Shaping an antibody around an aspartate on a SPOR domain

An aspartate sits in a short loop between a helix and a strand of the target, a SPOR domain-containing protein from Cellvibrionaceae. An antibody Fv was placed over this loop and varied, with each candidate compared with the best design so far, the parent sequence. All structures and binding effects here were computed, and only experiments could confirm them.

The target sequence: MQATIVYGFDSAQVASRFLNRVRASDFRGVKASFRQGGTQVRIVYPLAELDGYDSTCADLDELASALDGIEISHQ

The starting antibody: VH: EVQLVESGGGLVQPGGSLRLSCAASGYSITQGSTNWVRQAPGKGLEWVGRINLLAETEQYSGKFKGRFTISADTSKNTAYLQMNSLRAEDTAVYYCARREYINRYNTFVWGQGTLVTVSS VL: DIQMTQSPSSLSASVGDRVTITCRSSQSLSAGDGINYLEWYQQKPGKAPKLLIYKASNLGSGVPSRFSGSGSGTDFTLTISSLQPEDFATYYCFQGLKTPYTFGQGTKVEIK

Computed backbone of the complex, before any changes:
């Protein structure tokens, strides 16, 4: 089962900093790509099926929030 | 416990300059943004700008035409608002605030404010 | 820039009254998945603003349940179901979607 989050940032440079930090982190099975001229980052990641808590989303949200990012979508 | 304490307010003549400080504790200013918001006497809240040391960005309201600059000293965990070419309409209480992450969303945590009075 | 317009600018009410304050944004505050980047703040004279509501409808920590928020897109409402003496204050809506961040002009709630 996979989830998709899109985050928006102030600029392509900030979006790139976010992507680089995601890639440097211990997230498992995460795939990331740029959107909207490079100011958005799309993250696709696997969901654990045990208890419905999405710890990967919580960690990604905290990182994006620290960079003044906003959640554009979450599927 | 997150706290922000503003200082450096006071009386200044038109055309003068003043630097406000925002001393942060309970978190590192390198881990997110510090915002400045002002409120003229009897008026509403107005966002001035922010600095984000993690993103390496500065954003300002265009209203101030480059007269205000936000900076930080990470060794003191302190942000600053440098205000130049001050005008009477810049008289306000100046708050610093951070966007704190709660329940997958950011909200403001505010300092107590410092009063700047621009008068002859 | 996103403009935020509150109504009314002031109101007088008695303890126990239901109070409704509206906020309209010039652009949608929804980021495409139904999350609204709209907050409500309470401010008393001489004090910093205090968070009441975030995401248009979520209660801030320690905020009494008589406060509620509703709305989406461009139209939002703050409701106080039974006004208490400590609720006489000025209330601001705020958009956190795009810089420059903007506040509504405020609504002063006064005792009748």
């Amino acid at each position: 089962m996979q989830a998709t989050i899109v985050y928006g940032f102030d600029s392509a440079q900030v979006a790139s900093r976010f992507l680089n930090r995601v890639r440097a982190s211990d997230f498992r099975g995460v795939k990331a790509s740029f959107r909207q001229g490079g100011t958005q980052v799309r993250i696709v990641y696997p969901l654990a099926e045990l208890d419905g808590y999405d710890s990967t989303c919580a960690d990604l949200d905290e990182l994006a929030s620290a960079l003044d990012g906003i959640e554009i979508s979450h599927q | 416990e997150v706290q922000l304490v503003e200082s450096g307010g006071g009386l200044v003549q038109p055309g003068g300059s003043l630097r406000l400080s925002c001393a942060a504790s309970g978190y590192s200013i390198t881990q997110g943004s510090t915002n400045w918001v002002r409120q003229a006497p009897g008026k509403g809240l107005e966002w001035v700008g922010r600095i984000n040391l993690l993103a390496e960005t500065e954003q300002y309201s265009g209203k101030f035409k480059g007269r205000f600059t936000i900076s930080a000293d990470t060794s003191k965990n302190t942000a600053y608002l440098q205000m130049n070419s001050l005008r009477a309409e810049d008289t306000a209480v100046y708050y610093c605030a951070r966007r704190e992450y709660i329940n997958r969303y950011n909200t403001f945590v505010w300092g107590q404010g410092t009063l700047v009075t621009v008068s002859s | 820039d996103i403009q935020m317009t509150q109504s009314p600018s002031s109101l007088s009410a008695s303890v126990g009254d239901r109070v409704t304050i509206t906020c309209r944004s010039s652009q949608s505050l929804s980021a495409g998945d139904g999350i609204n980047y709209l907050e409500w703040y309470q401010q008393k004279p001489g004090k910093a603003p205090k968070l009441l509501i975030y995401k248009a409808s979520n209660l801030g920590s320690g905020v009494p349940s008589r406060f509620s928020g509703s709305g989406s897109g461009t139209d939002f409402t703050l409701t106080i179901s039974s006004l208490q003496p400590e609720d006489f204050a000025t209330y601001y809506c705020f958009q956190g979607l795009k810089t420059p961040y903007t506040f509504g002009q405020g609504t002063k709630v006064e005792i009748k």

Residues are numbered sequentially along each chain, without an antibody numbering scheme. In the starting model that aspartate, target Asp68, formed a salt bridge with heavy-chain Arg50 and hydrogen bonds with heavy-chain Ser33 and Asn52. CDR-H2 and CDR-H3 also lay against the neighbouring helices, while CDR-L1 followed the strand beginning at target Ile70.

The first candidate, heavy-chain Y101W in CDR-H3, was about level with the parent sequence by the score. Tryptophan rested against target Asp61, Glu62 and Ser65, just as tyrosine had. Some surrounding contacts shifted, but the larger ring reached no new partner, which may be why it offered no advantage.

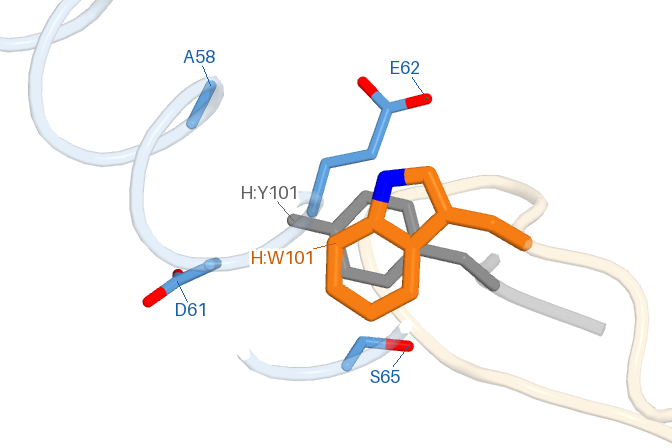
Heavy-chain Y101W beside target Asp61, Glu62 and Ser65, with the old side chain in gray, the new one in orange and target residues in blue. The close-ups each come from a single predicted structure, whose polar contacts are dashed; only those that persist from model to model count as bonds in the text.

Heavy-chain L54Y and A55F, made together in CDR-H2, were expected to give a much weaker binder. Leu54 had nestled against target Arg21, Ala66 and Leu67, and Ala55 against Val14 and Leu67. With two aromatic rings in their place, the antibody could not be positioned reliably. Crowding was a plausible cause, though neither substitution could be blamed individually.

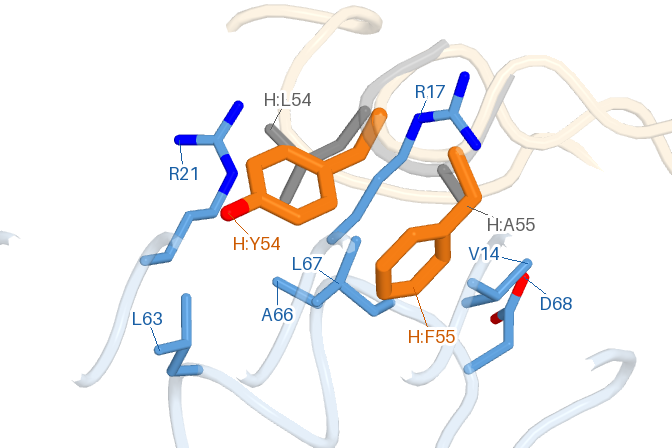
Heavy-chain L54Y and A55F, overlaid on the parent pose, near target Val14, Arg21, Ala66 and Leu67.

A candidate combining heavy-chain G32A and N52D was far inferior by the score and had no dependable pose. Gly32 in CDR-H1 had only grazed target Ala66, whereas Asn52 had hydrogen-bonded to Asp68 and the Ala66 backbone. Aspartate lacks asparagine's hydrogen-bond donor and would put a negative charge beside Asp68. That suggested an explanation, although the alanine may have contributed.

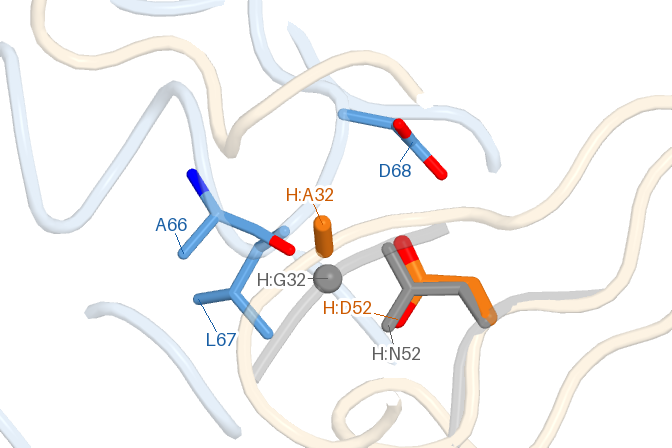
Heavy-chain N52D and G32A, overlaid on the parent pose, near target Ala66, Leu67 and Asp68.

With heavy-chain R50I and light-chain G96Y, the antibody was expected to be a weaker binder. Arg50 had formed salt bridges to target Asp10 and Asp68, but isoleucine only brushed Glu62 in a changed pose. Light-chain Gly96 in CDR-L3 had just reached target Ile70, and tyrosine found no lasting partner. Losing the positive charge probably mattered, though the pair did not isolate it.

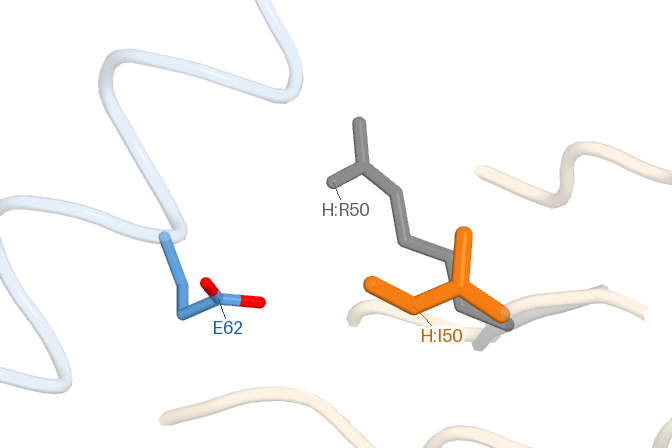
Heavy-chain R50I near target Glu62, with the parent antibody overlaid on the new pose.

Heavy-chain E100Q in CDR-H3 was superior by the score and became the parent sequence. Neither glutamate nor glutamine made steady contact with the target, so any benefit seemed indirect. Removing a negative charge may have suited a site rich in acidic residues. Light-chain Asp33 also lost its contacts, including an unfavorable approach to target Glu71, while light-chain Ala31 settled against Ile72.

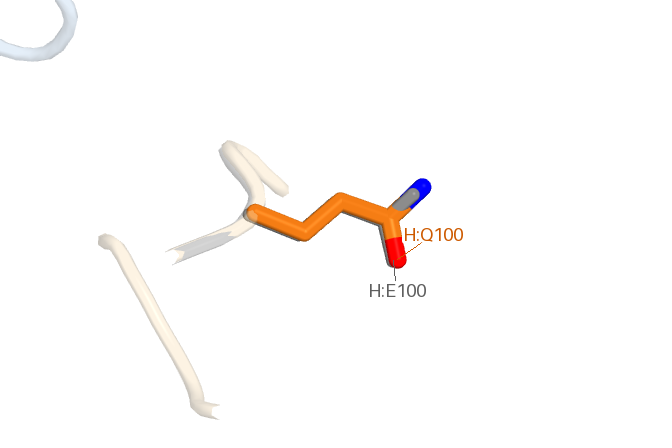
Heavy-chain E100Q, with no target residue close enough to be drawn.

The next candidate carried heavy-chain R50L and N52K and was expected to be a far weaker binder. The pair replaced the arginine that bridged target Asp10 and Asp68 and the asparagine that bonded to Asp68 and the Ala66 backbone. No trustworthy pose emerged. A positive charge two positions along apparently could not stand in for that arrangement of hydrogen-bond donors.

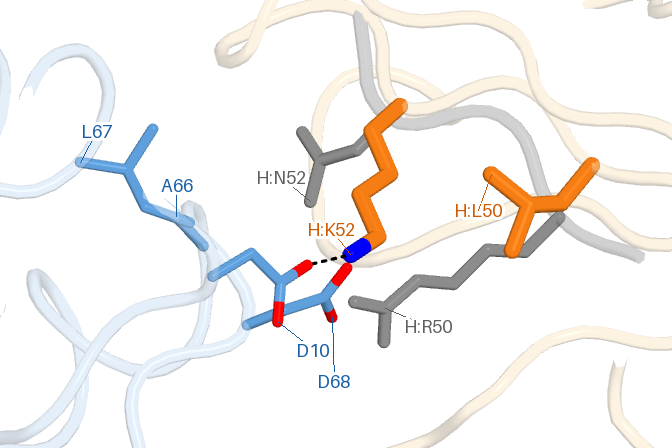
Heavy-chain N52K and R50L near target Asp10, Ala66, Leu67 and Asp68.

Light-chain A31V in CDR-L1 left the expected binding about unchanged, and it was not kept. Alanine and valine both leaned on target Ile72. The branched side chain was a reasonable match for that hydrophobic neighbour, but it gained no further partner.

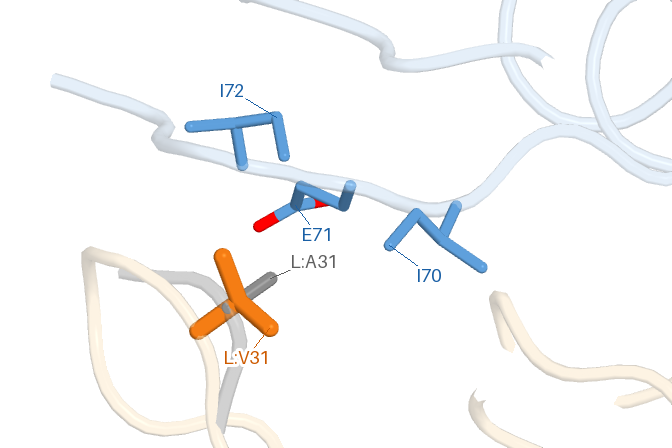
Light-chain A31V beside target Ile70, Glu71 and Ile72.

Heavy-chain L54T proved far inferior by the score. Threonine still touched target Arg21 and Leu67 but lost leucine's contact with Ala66, and a new backbone hydrogen bond between light-chain Gly32 and target Ile72 did not compensate. The shorter, more polar side chain probably covered this largely nonpolar patch less well.

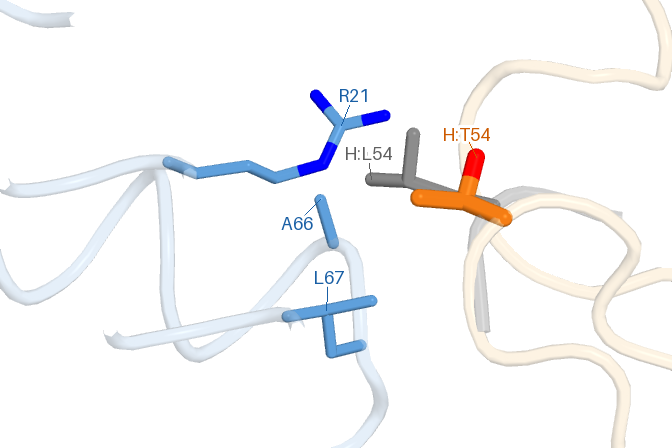
Heavy-chain L54T beside target Arg21, Ala66 and Leu67.

For light-chain N58T in CDR-L2, the score showed no real difference. Neither residue had a steady target contact. A few packing contacts disappeared elsewhere, including that of heavy-chain Ala55 with target Leu67, at no evident cost.

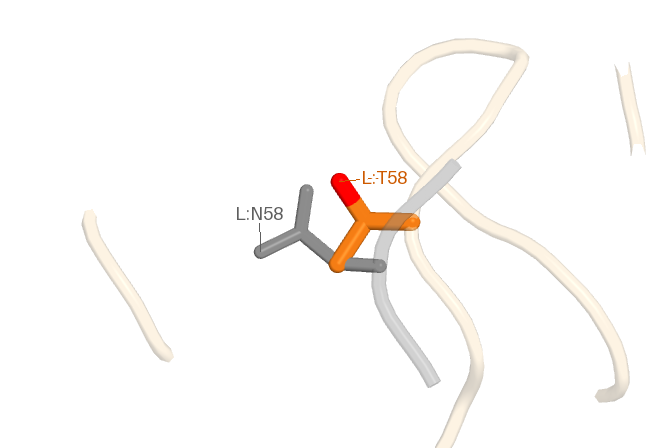
Light-chain N58T, with no target residue near enough to appear.

Heavy-chain R104G in CDR-H3 was expected to bind about as well as the parent sequence, which stayed in place. Arginine had made salt bridges with target Asp61 and Glu71 and a hydrogen bond with His74, while glycine scarcely reached Asp61. Heavy-chain Asn106 gained packing against target Ser65, but the contacts did not really explain the tolerance. Salt bridges can contribute little when their partners are equally well satisfied by water.

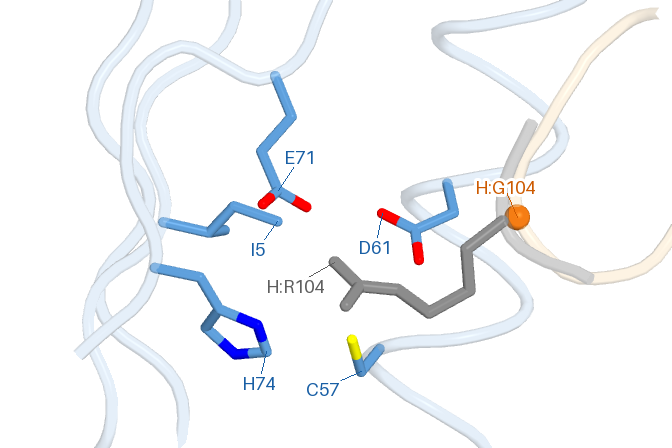
Heavy-chain R104G near target Asp61, Glu71 and His74.

Pairing heavy-chain G32D with light-chain I35W produced a candidate expected to be a much weaker binder. Asp32 lost glycine's faint contact with target Ala66. In CDR-L1, Ile35 had lain against target Glu71, whereas tryptophan only skimmed Asp61, and heavy-chain Arg104 lost its links to Glu71 and His74. Either the bulky ring or the added negative charge could have been responsible.

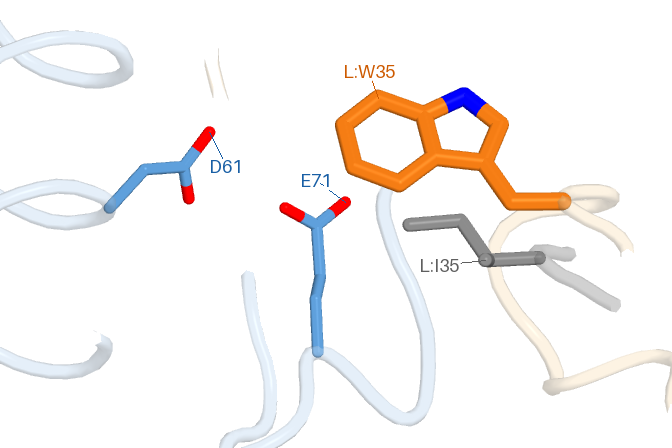
Light-chain I35W near target Asp61 and Glu71.

Heavy-chain L54R was far inferior by the score. Leucine's packing against target Arg21, Ala66 and Leu67 gave way to a complex that could not be modelled with confidence. Arginine would bring a positive charge next to Arg21 and onto a nonpolar surface. Together with the threonine result, this suggested a need for a hydrophobic side chain of about leucine's size.

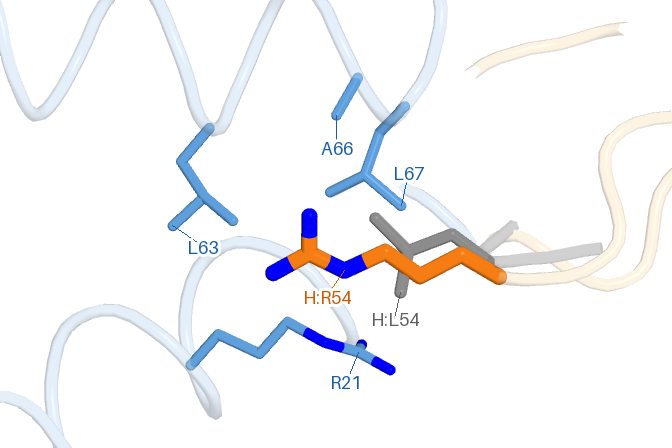
Heavy-chain L54R, overlaid on the parent pose, near target Arg21, Ala66 and Leu67.

When heavy-chain G32D was joined by heavy-chain Y101R, a much weaker binder was expected. Asp32 again had no steady partner. Arg101 kept tyrosine's packing on target Glu62 and Ser65 and bonded to the Ala58 backbone, but it lost Asp61 and formed no salt bridge despite its acidic neighbours. G32D had now appeared in two poor candidates, which made it suspect without isolating its effect.

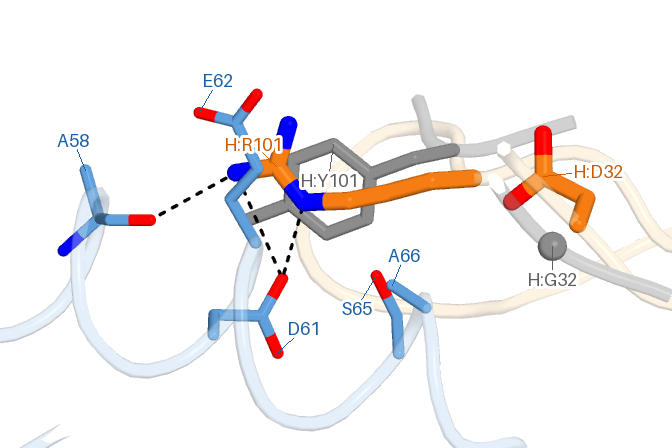
Heavy-chain Y101R and G32D near target Ala58, Asp61, Glu62, Ser65 and Ala66.

On its own, heavy-chain R50Y was inferior by the score. Tyrosine hydrogen-bonded to target Asp10 and still lay against Asp68, but both salt bridges were gone. Light-chain Asp33 also moved back toward the like charge of target Glu71. As with the isoleucine and leucine candidates, the result was consistent with the two target aspartates favoring a positive partner here.

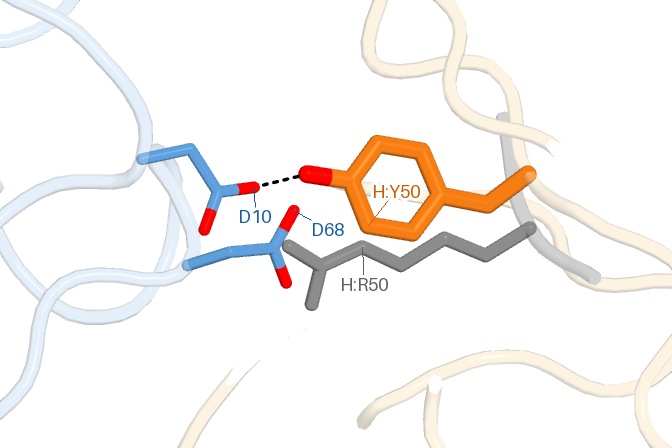
Heavy-chain R50Y beside target Asp10 and Asp68.

Heavy-chain Y101L was expected to be a stronger binder and was carried forward. Leucine met the same target residues as tyrosine: Asp61, Glu62 and Ser65. Nearby, heavy-chain Arg104 shifted its packing from target Asp61 to Cys57 and His74, and heavy-chain Asn106 moved its hydrogen bond from the Ser65 backbone to the side chain. A smaller nonpolar residue may have let CDR-H3 sit more comfortably on the helix than either aromatic ring did.

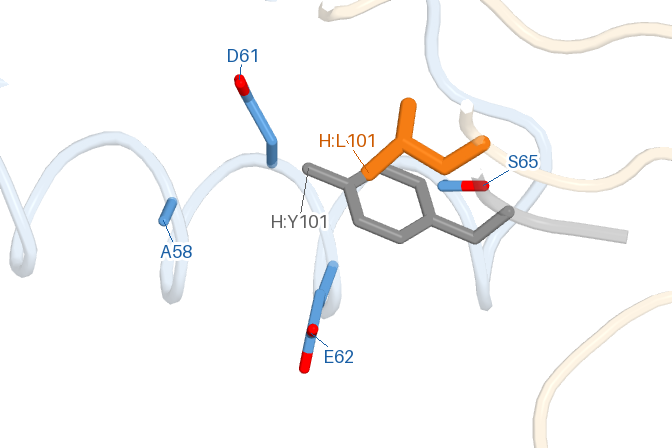
Heavy-chain Y101L beside target Ala58, Asp61, Glu62 and Ser65.

Light-chain A31V and T99V together were superior by the score, and both entered the parent sequence. Ala31 by then only grazed target Glu71 and Ile72, and valine restored firm contact with Ile72. In CDR-L3, Thr99 had lacked a steady partner, while Val99 just brushed target Asp10. A31V had been neutral in an earlier background, so the gain could have come from T99V, the combination or the changed surroundings.

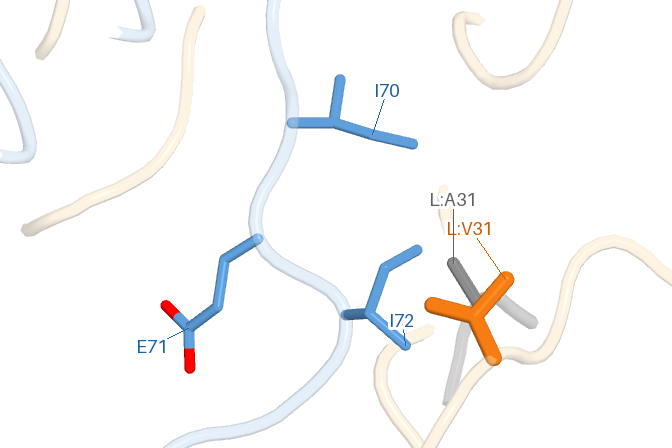
Light-chain A31V near target Ile70, Glu71 and Ile72.

Heavy-chain L101Y, a return to the starting residue, was expected to be a far weaker binder. In this parent, leucine packed against target Asp61 and Glu62, and tyrosine touched both along with Ser65. The contacts did not account for so large a drop, but the reversal supported the preference for leucine and showed that touching more residues need not help.

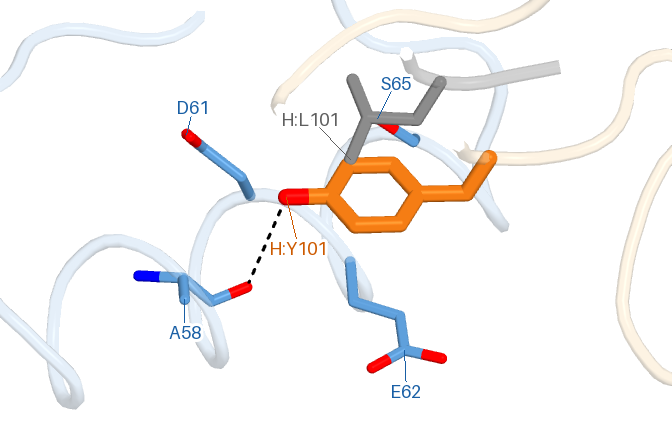
Heavy-chain L101Y beside target Ala58, Asp61, Glu62 and Ser65.

Heavy-chain G32S came out roughly even by the score and was not adopted. Serine, like glycine, made only glancing contact with target Ala66, while heavy-chain Asn52 gained packing against target Leu67. There was apparently room for a small neutral side chain, which made N52D the likelier problem in its earlier pairing with G32A.

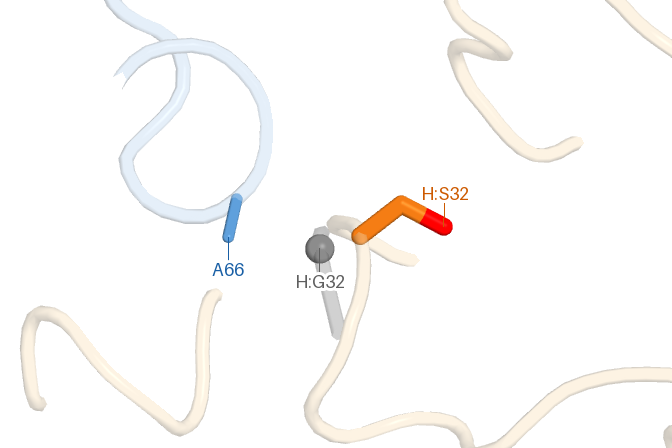
Heavy-chain G32S near target Ala66.

The best design carried heavy-chain E100Q and Y101L with light-chain A31V and T99V. It had a confidently predicted interface and was expected to be a much stronger binder than the starting antibody.

Its sequence: VH: EVQLVESGGGLVQPGGSLRLSCAASGYSITQGSTNWVRQAPGKGLEWVGRINLLAETEQYSGKFKGRFTISADTSKNTAYLQMNSLRAEDTAVYYCARRQLINRYNTFVWGQGTLVTVSS VL: DIQMTQSPSSLSASVGDRVTITCRSSQSLSVGDGINYLEWYQQKPGKAPKLLIYKASNLGSGVPSRFSGSGSGTDFTLTISSLQPEDFATYYCFQGLKVPYTFGQGTKVEIK

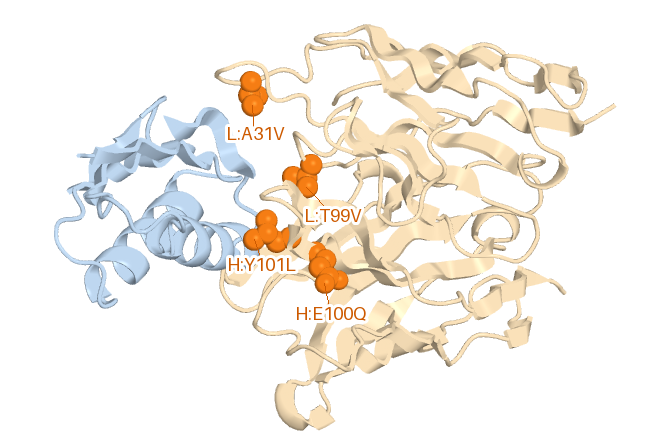
The whole final complex, with the target in pale blue, the antibody in pale orange and the side chains that differ from the start as orange spheres.

The predictions favored an interface centred on target Asp68, with heavy-chain Arg50 bridging it and Asp10, and heavy-chain Ser33 and Asn52 supplying neutral hydrogen-bonding partners. Next door, the patch of target Arg21, Ala66 and Leu67 favored leucine at heavy-chain 54, with Ala55 against target Val14 and Glu56 paired with target Arg17. On the helix bearing target Asp61 and Glu62, leucine was preferred to an aromatic ring at heavy-chain 101, as was glutamine to glutamate at 100. Along the strand from target Ile70 to Ile72, the best model used light-chain Val31, Ile35 and Tyr37, with Val99 at the edge of the site. Heavy-chain Arg104 looked dispensable despite its salt bridges.

The predictions argued against removing the positive charge at heavy-chain 50 and against a short polar or positively charged residue at 54. More tentatively, because these came only in pairs, they disfavored charged residues at heavy-chain 32, 52 and 101, and large rings at heavy-chain 54 and 55 or light-chain 35 and 96.